The target was ribonuclease VapC from Brachybacterium nesterenkovii.

Target sequence: MTAPTDLAVLDASIVIAAQNPAEPLHDRVLSLLDEAAGLPWILHPLTHTELLVLPARAGGADAVARYQGLLTELGIEAAEPDGPADLHRREARVELAELRARTGLKLPDAAVLHLAVGTGALLLTLDERLARAARDEGVEVLGF

Starting nanobody (VHH), numbered sequentially along the chain: EVQLVESGGGLVQAGGSLRLSCVASGINYDLPYIAWYRQPPGNERDWVATILGIILLYADSVKGRFTVSRDNAKNTLYLQMNSLEPEDTATYYCWDFKRDIWGQGTLVTVSS

Computed backbone of the complex, before any changes:
């Protein structure tokens, strides 16, 4: 049973495909983002970290700062620290461990799903395994 | 095998302009991830600009003066350098940071 949600969680595959026209699913991702344009877009902190790796490799701290500014300009923000998936909370870490155990997802993907479950967010992903696990958890998914 | 070759360097007066080229052999659609670096004489390599798909990132020191562009038909990346200053004197390199391939470099000298 799906319900409307007030925000969208993007995984790294969505952002990477959006920024690179050579990605096979570039145009599809732009269409999915257009469908979600009326919602705030957030990233799990680990997703945010993942997106900074190439800028960091390419130009260090300066390139990272420029890239972060562009994400902010596009309205893409990292999840707030005291939210339902804040791993400083023991209960959140237990929830994430249980989620990983029952879905078999790698920890970064399980963390993204944990945020989506905890916030009731719409999940945007191009990852088939993440999408399937998300639907099994009752999360509405765009992309697959 | 992918190879990168820079060109367009030379001697220019302060306030002048140059356009550097980075030509890639053997590939056309695999260059979404290129950085420009420069190494001033006797100094470390400094980041200048990066192409990350459609995203263009510039170091503060060159923002507004340097522009990166792409000509897919020629498999060439350009660095347009305007309002050059003596501190822009360096060997300029292009770098495919996904494949970790560097060009040989092209020397730019800006005189007072």
């Amino acid at each position: 049973m799906t319900a409307p949600t007030d925000l969208a969680v993007l995984d790294a595959s969505i952002v990477i495909a959006a920024q690179n026209p050579a990605e096979p699913l570039h145009d599809r991702v732009l269409s999915l983002l257009d469908e979600a344009a009326g919602l705030p877009w957030i990233l799990h902190p680990l997703t945010h970290t993942e997106l900074l790796v190439l800028p960091a490799r390419a130009g260090g701290a300066d390139a990272v700062a420029r890239y972060q500014g562009l994400l902010t300009e596009l309205g893409i923000e990292a999840a707030e620290p005291d939210g339902p998936a804040d791993l400083h909370r023991r209960e959140a870490r237990v929830e994430l461990a249980e989620l990983r155990a029952r879905t078999g997802l790698k920890l970064p993907d399980a963390a993204v799903l944990h945020l989506a479950v905890g916030t009731g967010a719409l999940l945007l992903t191009l990852d088939e395994r993440l999408a399937r696990a998300a639907r099994d958890e009752g999360v509405e998914v765009l992309g697959f | 095998e992918v190879q990168l070759v820079e060109s367009g360097g030379g001697l220019v007066q302060a306030g002048g302009s140059l356009r550097l080229s980075c030509v890639a052999s053997g590939i056309n659609y695999d260059l979404p991830y290129i950085a420009w670096y420069r190494q001033p004489p006797g100094n470390e390599r400094d980041w200048v600009a990066t192409i990350l798909g459609i995203i263009l990132l510039y170091a503060d020191s060159v923002k507004g003066r340097f522009t990166v562009s792409r000509d897919n038909a020629k498999n060439t990346l350009y660095l347009q350098m305007n309002s050059l200053e003596p501190e822009d004197t360096a060997t300029y390199y292009c770098w495919d940071f996904k494949r970790d391939i560097w060009g040989q470099g092209t020397l730019v000298t800006v005189s007072s």

All structures and binding outcomes described here were computed predictions rather than measurements.

## Mutant 1

For I55->L with L57->F, both in the binder's CDR2, the predicted binding outlook was strongly negative relative to the template (the best design so far, initially the starting nanobody). Binder I55 had packed against target Q19, Y67 and L70, and binder L57 against target A63, R66 and Y67. The mutant could not be placed reliably. Both substitutions preserved hydrophobicity, which suggested that shape also mattered on this helical surface.

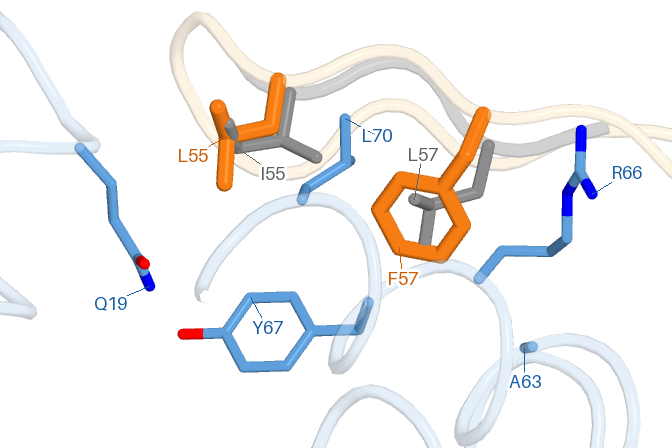
Binder I55->L and L57->F, with old side chains in gray, new ones in orange, and target Q19, A63, R66, Y67 and L70 in blue. In every panel, a dashed line is a polar contact in that particular model; the text follows the consensus of the predictions, so the two can differ.

## Mutant 2

Had the binder taken on L57->M alone, the predicted result would have been a large loss of binding. Methionine retained the contacts with target A63, R66 and Y67, and binder D100 gained a salt bridge to target R57. The contacts therefore did not explain the loss, although a flexible methionine may cost more to immobilize than a branched leucine.

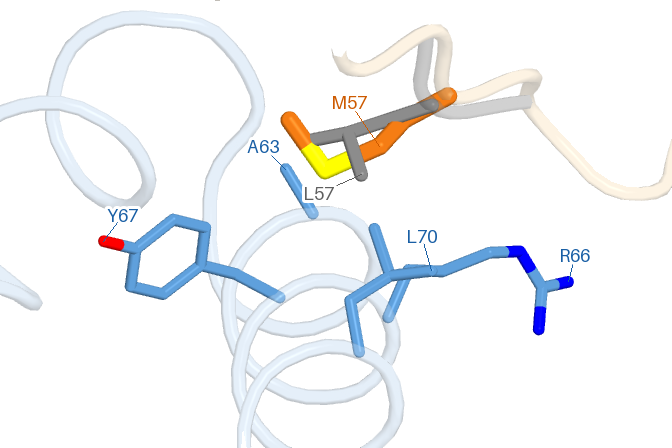
Binder L57->M beside target A63, R66, Y67 and L70.

## Mutant 3

The model suggested that L57->W left affinity far lower than before. Whereas leucine had fitted against target A63, R66 and Y67, the tryptophan mutant had no dependable binding mode. The indole was probably too bulky for this site.

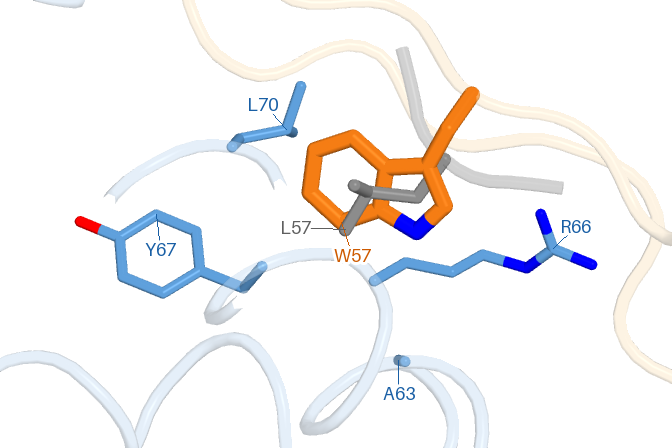
Binder L57->W with target A63, R66, Y67 and L70.

## Mutant 4

The G53->P mutant, altered in CDR2, was expected to bind much less avidly than the template. The glycine had only grazed target Q19 and N20, yet its replacement left the complex uncertain. Proline restricts the backbone and may have distorted the loop, in which neighboring binder I54 formed a main-chain hydrogen bond with target Q19.

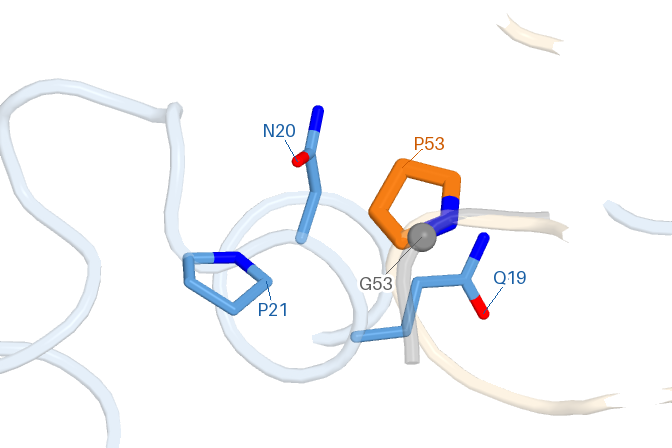
The G53->P mutant overlaid on the template's pose, near target Q19, N20 and P21.

## Mutant 5

With Y29->F in CDR1 and F97->W in CDR3, the computed outlook was strongly unfavorable. Binder Y29 had made no persistent contact, whereas F97 had packed against target L54, R57 and A58 and hydrogen-bonded to that arginine through its backbone. No reliable complex emerged. Crowding at binder position 97 was a plausible cause, but neither substitution was tested alone.

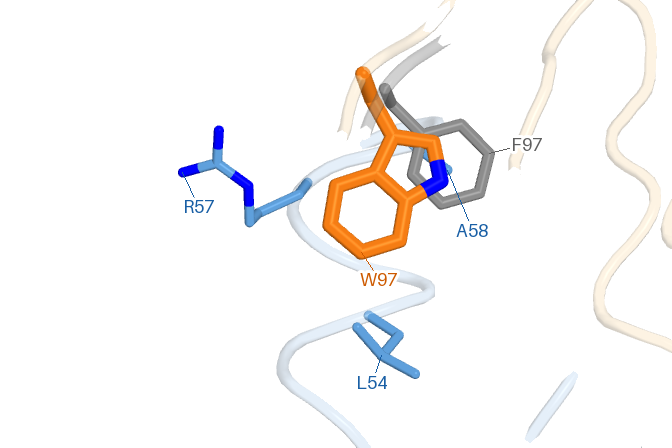
Binder F97->W beside target L54, R57 and A58.

## Mutant 6

Introducing G53->N and Y58->K into CDR2 was predicted to cause a large loss of binding. The original residues had made only marginal contact, the glycine with target Q19 and N20 and the tyrosine with target R66. The mutant's position was too uncertain to assign contacts. Reduced loop flexibility, or repulsion between the lysine and target R66, may have contributed.

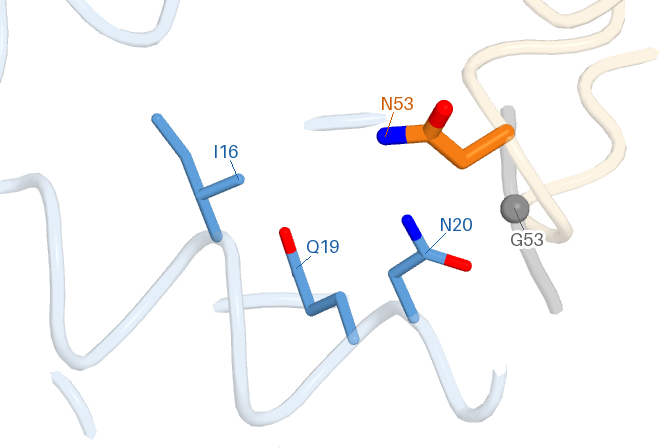
Binder G53->N near target I16, Q19 and N20.

## Mutant 7

According to the model, Y33->N in CDR1 lowered affinity. The tyrosine had hydrogen-bonded to target N20 and rested against target L54, but asparagine held no stable contact, presumably because it was too short. Contact with target L70 also passed from binder I55 to binder L57.

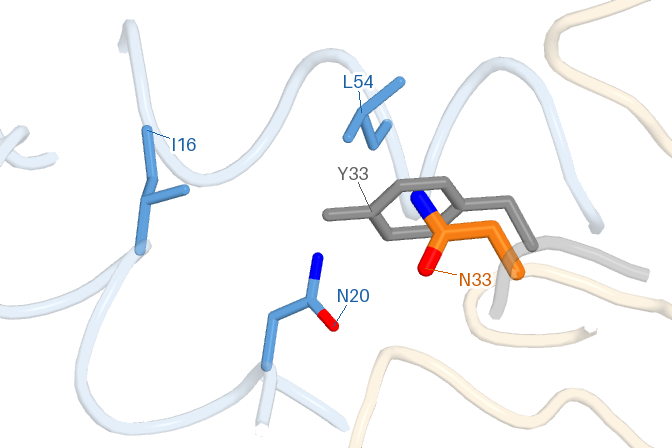
Binder Y33->N with target I16, N20 and L54.

## Mutant 8

The F97->L mutant was predicted to bind less tightly than the template. Leucine preserved the packing against target L54, R57 and A58, along with the backbone hydrogen bond. However, binder Y33 lost its hydrogen bond to target N20, and binder L52 lost contact with target L54. The aromatic ring may thus have helped to position the neighboring loops.

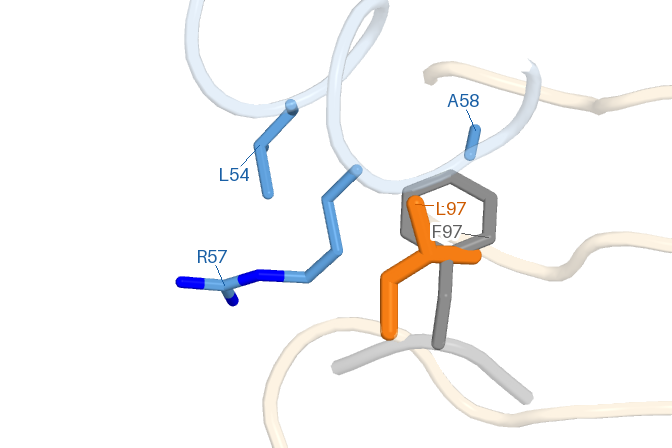
Binder F97->L beside target L54, R57 and A58.

## Mutant 9

For P32->H in CDR1, the predicted binding outlook was positive. Proline had simply rested against target N20. Histidine kept that contact, added a hydrogen bond to the same residue and reached target A22. A ring that can both pack and hydrogen-bond appeared to suit this partly polar target loop, and the mutant became the template.

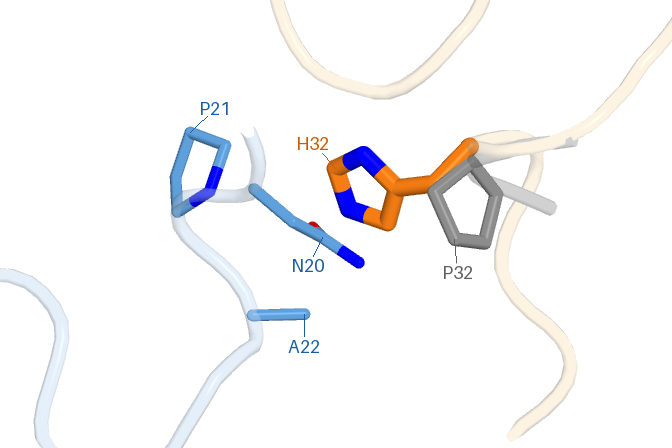
Binder P32->H with target N20, P21 and A22.

## Mutant 10

Adding T50->I and I55->F to CDR2 was predicted to improve binding. Isoleucine lay against target A58 as threonine had, but offered a wholly nonpolar surface. Binder I55 had touched only target Y67 in the current template, whereas phenylalanine spanned target Y67, L70 and L74. Better hydrophobic burial was a plausible explanation, though the two contributions could not be separated.

Elsewhere, binder D30, H32 and W47 gained contacts with target A22, P21 and R66, respectively. Binder Y33 lost its hydrogen bond to target N20, and binder W47 and L52 parted from target A63 and Y67, respectively. Both substitutions were carried forward with H32.

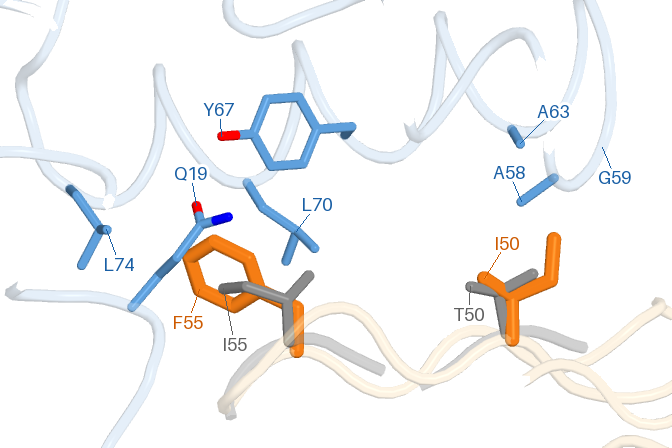
Binder T50->I and I55->F among target residues including A58, Y67, L70 and L74.

## Mutant 11

The model indicated that Y33->W with F97->R left affinity far below that of the template. Binder Y33, by now hydrogen-bonded to target Q19, had packed against target N20 and L54, while binder F97 had covered target L54, R57 and A58. The mutant found no convincing orientation. Tryptophan may have been too large, and the new arginine may have been repelled by target R57.

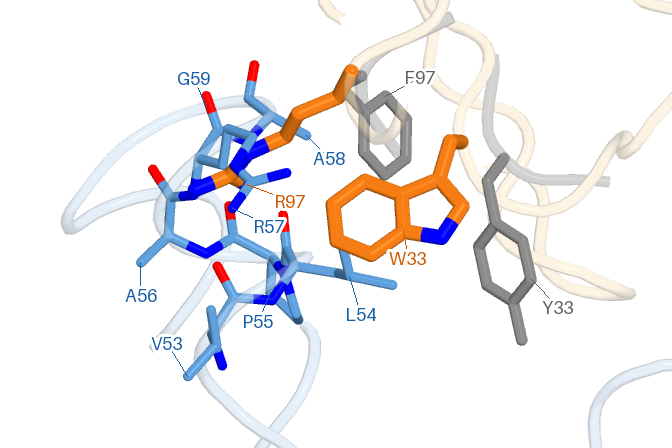
The Y33->W, F97->R mutant overlaid on the template's pose, beside target V53 through G59.

## Mutant 12

The mutant carrying Y33->F and L57->Y was expected to bind less avidly than the template. Binder F33 still touched target N20 and L54 but lacked the hydrogen bond to target Q19. Binder Y57 retained contact with target A63 and R66, reached target L70 and hydrogen-bonded to the target A63 backbone. Binder L52 regained target Y67, while binder H32 lost its packing against target N20. These mixed changes did not clearly account for the decline.

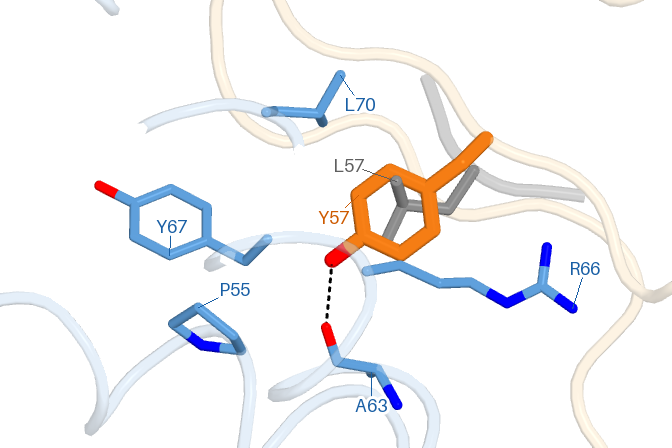
Binder L57->Y with target P55, A63, R66, Y67 and L70.

## Mutant 13

For Y33->Q with I50->Y, the modelled outlook was strongly negative. Binder Y33 had engaged target Q19, N20 and L54, and binder I50 had met target A58, but no trustworthy arrangement was obtained for the mutant. Removing a ring at the first site and forcing one into the second could each have disturbed the fit.

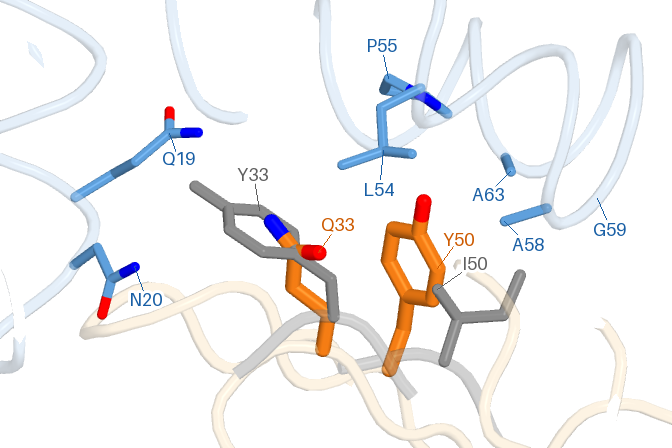
Binder Y33->Q and I50->Y near target residues including Q19, N20, L54 and A58.

## Mutant 14

Had the binder acquired L57->K and Y58->R, the expected result would have been a large loss of binding. The leucine had packed against target A63 and R66, and the tyrosine's backbone had hydrogen-bonded to that arginine. The new contacts could not be established. Placing two positive charges beside target R66 was probably unfavorable, as was giving up a nonpolar contact.

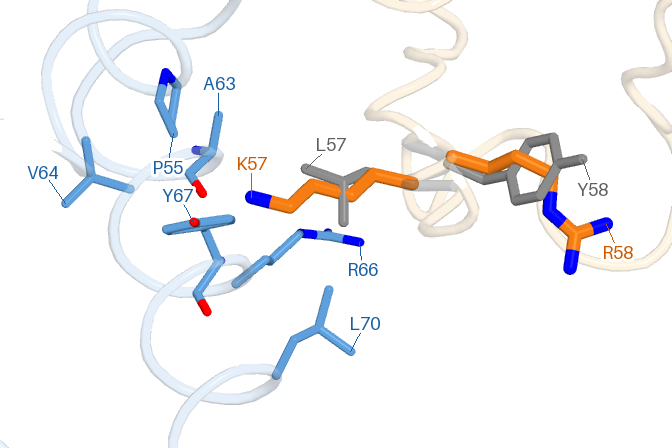
The L57->K, Y58->R mutant overlaid on the template's pose, near target A63, R66, Y67 and L70.

## Mutant 15

The model suggested that L52->H with Y58->Q, both in CDR2, reduced affinity. Histidine kept the leucine's contact with target P55 and added target Y67, while glutamine preserved the backbone hydrogen bond to target R66. Binder D30 and H32 gained hydrogen bonds to target N20, although D30 left target A22. The loss was not evident from these contacts, but burying a polar imidazole in place of leucine may have carried a cost.

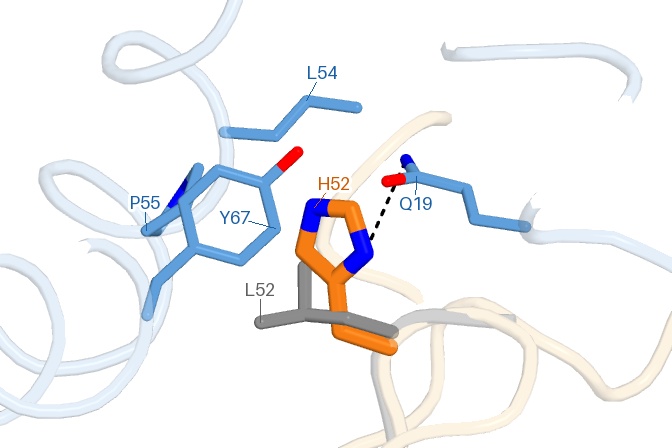
Binder L52->H with target Q19, L54, P55 and Y67.

## Mutant 16

The CDR2 mutant combining G53->L and I54->N was predicted to bind more weakly than the template. Leucine packed against target Q19 and N20, which glycine had only brushed, and binder F55 also reached target Q19. Asparagine kept the isoleucine's packing and main-chain hydrogen bond with target Q19 but lost target P21. Binder D30 and H32 also lost their packing along target N20, P21 and A22, so poorer coverage of that loop may have outweighed the gains.

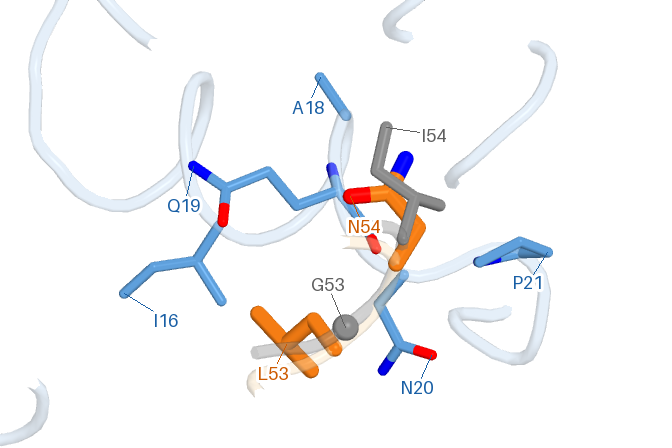
Binder G53->L and I54->N beside target I16, A18, Q19, N20 and P21.

## Mutant 17

With I50->L and I54->S, the predicted outlook was strongly unfavorable. Leucine touched target P55 as well as A58. Serine kept the main-chain bond to target Q19 and the contact with target P21, but traded packing against Q19 for another hydrogen bond to its backbone. Binder Y33, Y37 and W47 gained contacts, while binder D30 and L57 lost target A22 and A63, respectively. The size of the decline was not explained, although either isoleucine's shape may have mattered.

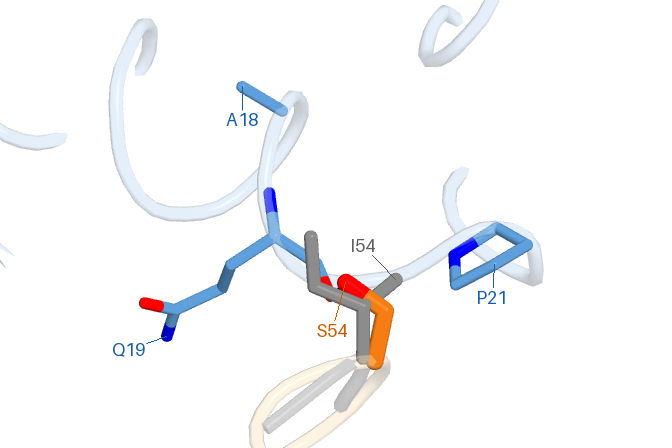
Binder I54->S with target A18, Q19 and P21.

## Mutant 18

Giving the binder Y33->F and Y58->I was predicted to improve binding. Phenylalanine gave up the hydrogen bond to target Q19 but stayed against target N20 and L54, and isoleucine maintained the backbone bond to target R66. Target Q19 gained a hydrogen bond with the backbone of binder L52 and packing from binder F55, while binder H32 no longer packed against target N20.

Because Y33->F had also appeared in mutant 12, the opposite outcomes probably reflected its partner, Y58->I here and L57->Y there. Its own effect remained unresolved. Both substitutions were retained.

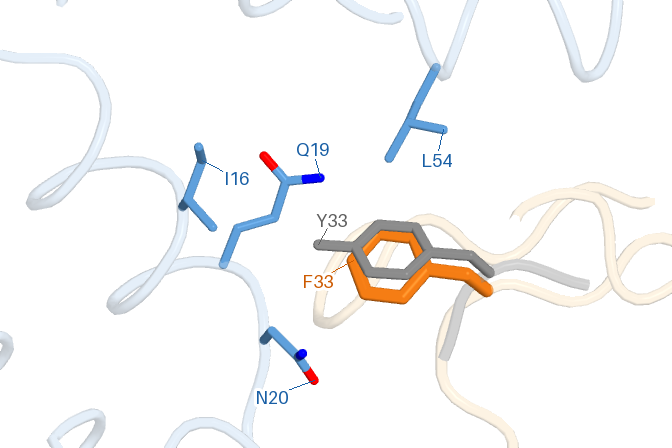
Binder Y33->F beside target I16, Q19, N20 and L54.

## Final design and predicted preferences

Mutant 18 was the best design overall and was predicted to bind far better than the starting nanobody. It carried P32->H, Y33->F, T50->I, I55->F and Y58->I.

Final sequence: EVQLVESGGGLVQAGGSLRLSCVASGINYDLHFIAWYRQPPGNERDWVAIILGIFLLIADSVKGRFTVSRDNAKNTLYLQMNSLEPEDTATYYCWDFKRDIWGQGTLVTVSS

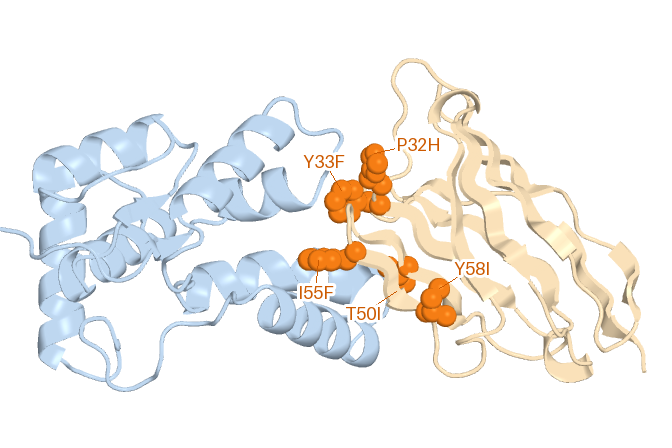
The final complex, with the target in pale blue, the binder in pale orange and side chains that differ from the start as orange spheres.

Along target Q19 to A22, the predictions favored histidine at binder position 32, phenylalanine or tyrosine at 33, glycine at 53 and isoleucine at 54, whose backbone bonded to target Q19. Against the target helix spanning A63 to L74, they favored phenylalanine at binder position 55 and leucine at 57, where even methionine fared poorly. Around target L54 to A58, the preferred binder residues were aliphatic I50 and L52 and aromatic F97. Several of these preferences rested only on paired substitutions.

Binder Y37, W47, W95 and K98 also contributed to the final interface but were never varied. Target R66 was held by a salt bridge from binder D60, likewise unvaried, and by the backbone of binder position 58, where isoleucine was accommodated.

The predictions disfavored proline at binder position 53 and tryptophan at 57. They also disfavored combinations that enlarged binder I50 or F97, placed positive charge near target R57 or R66, or made binder position 52 or 54 polar. Overall, they favored closely fitting nonpolar side chains around preserved backbone hydrogen bonds, and extra hydrogen bonds alone did not reliably raise predicted affinity.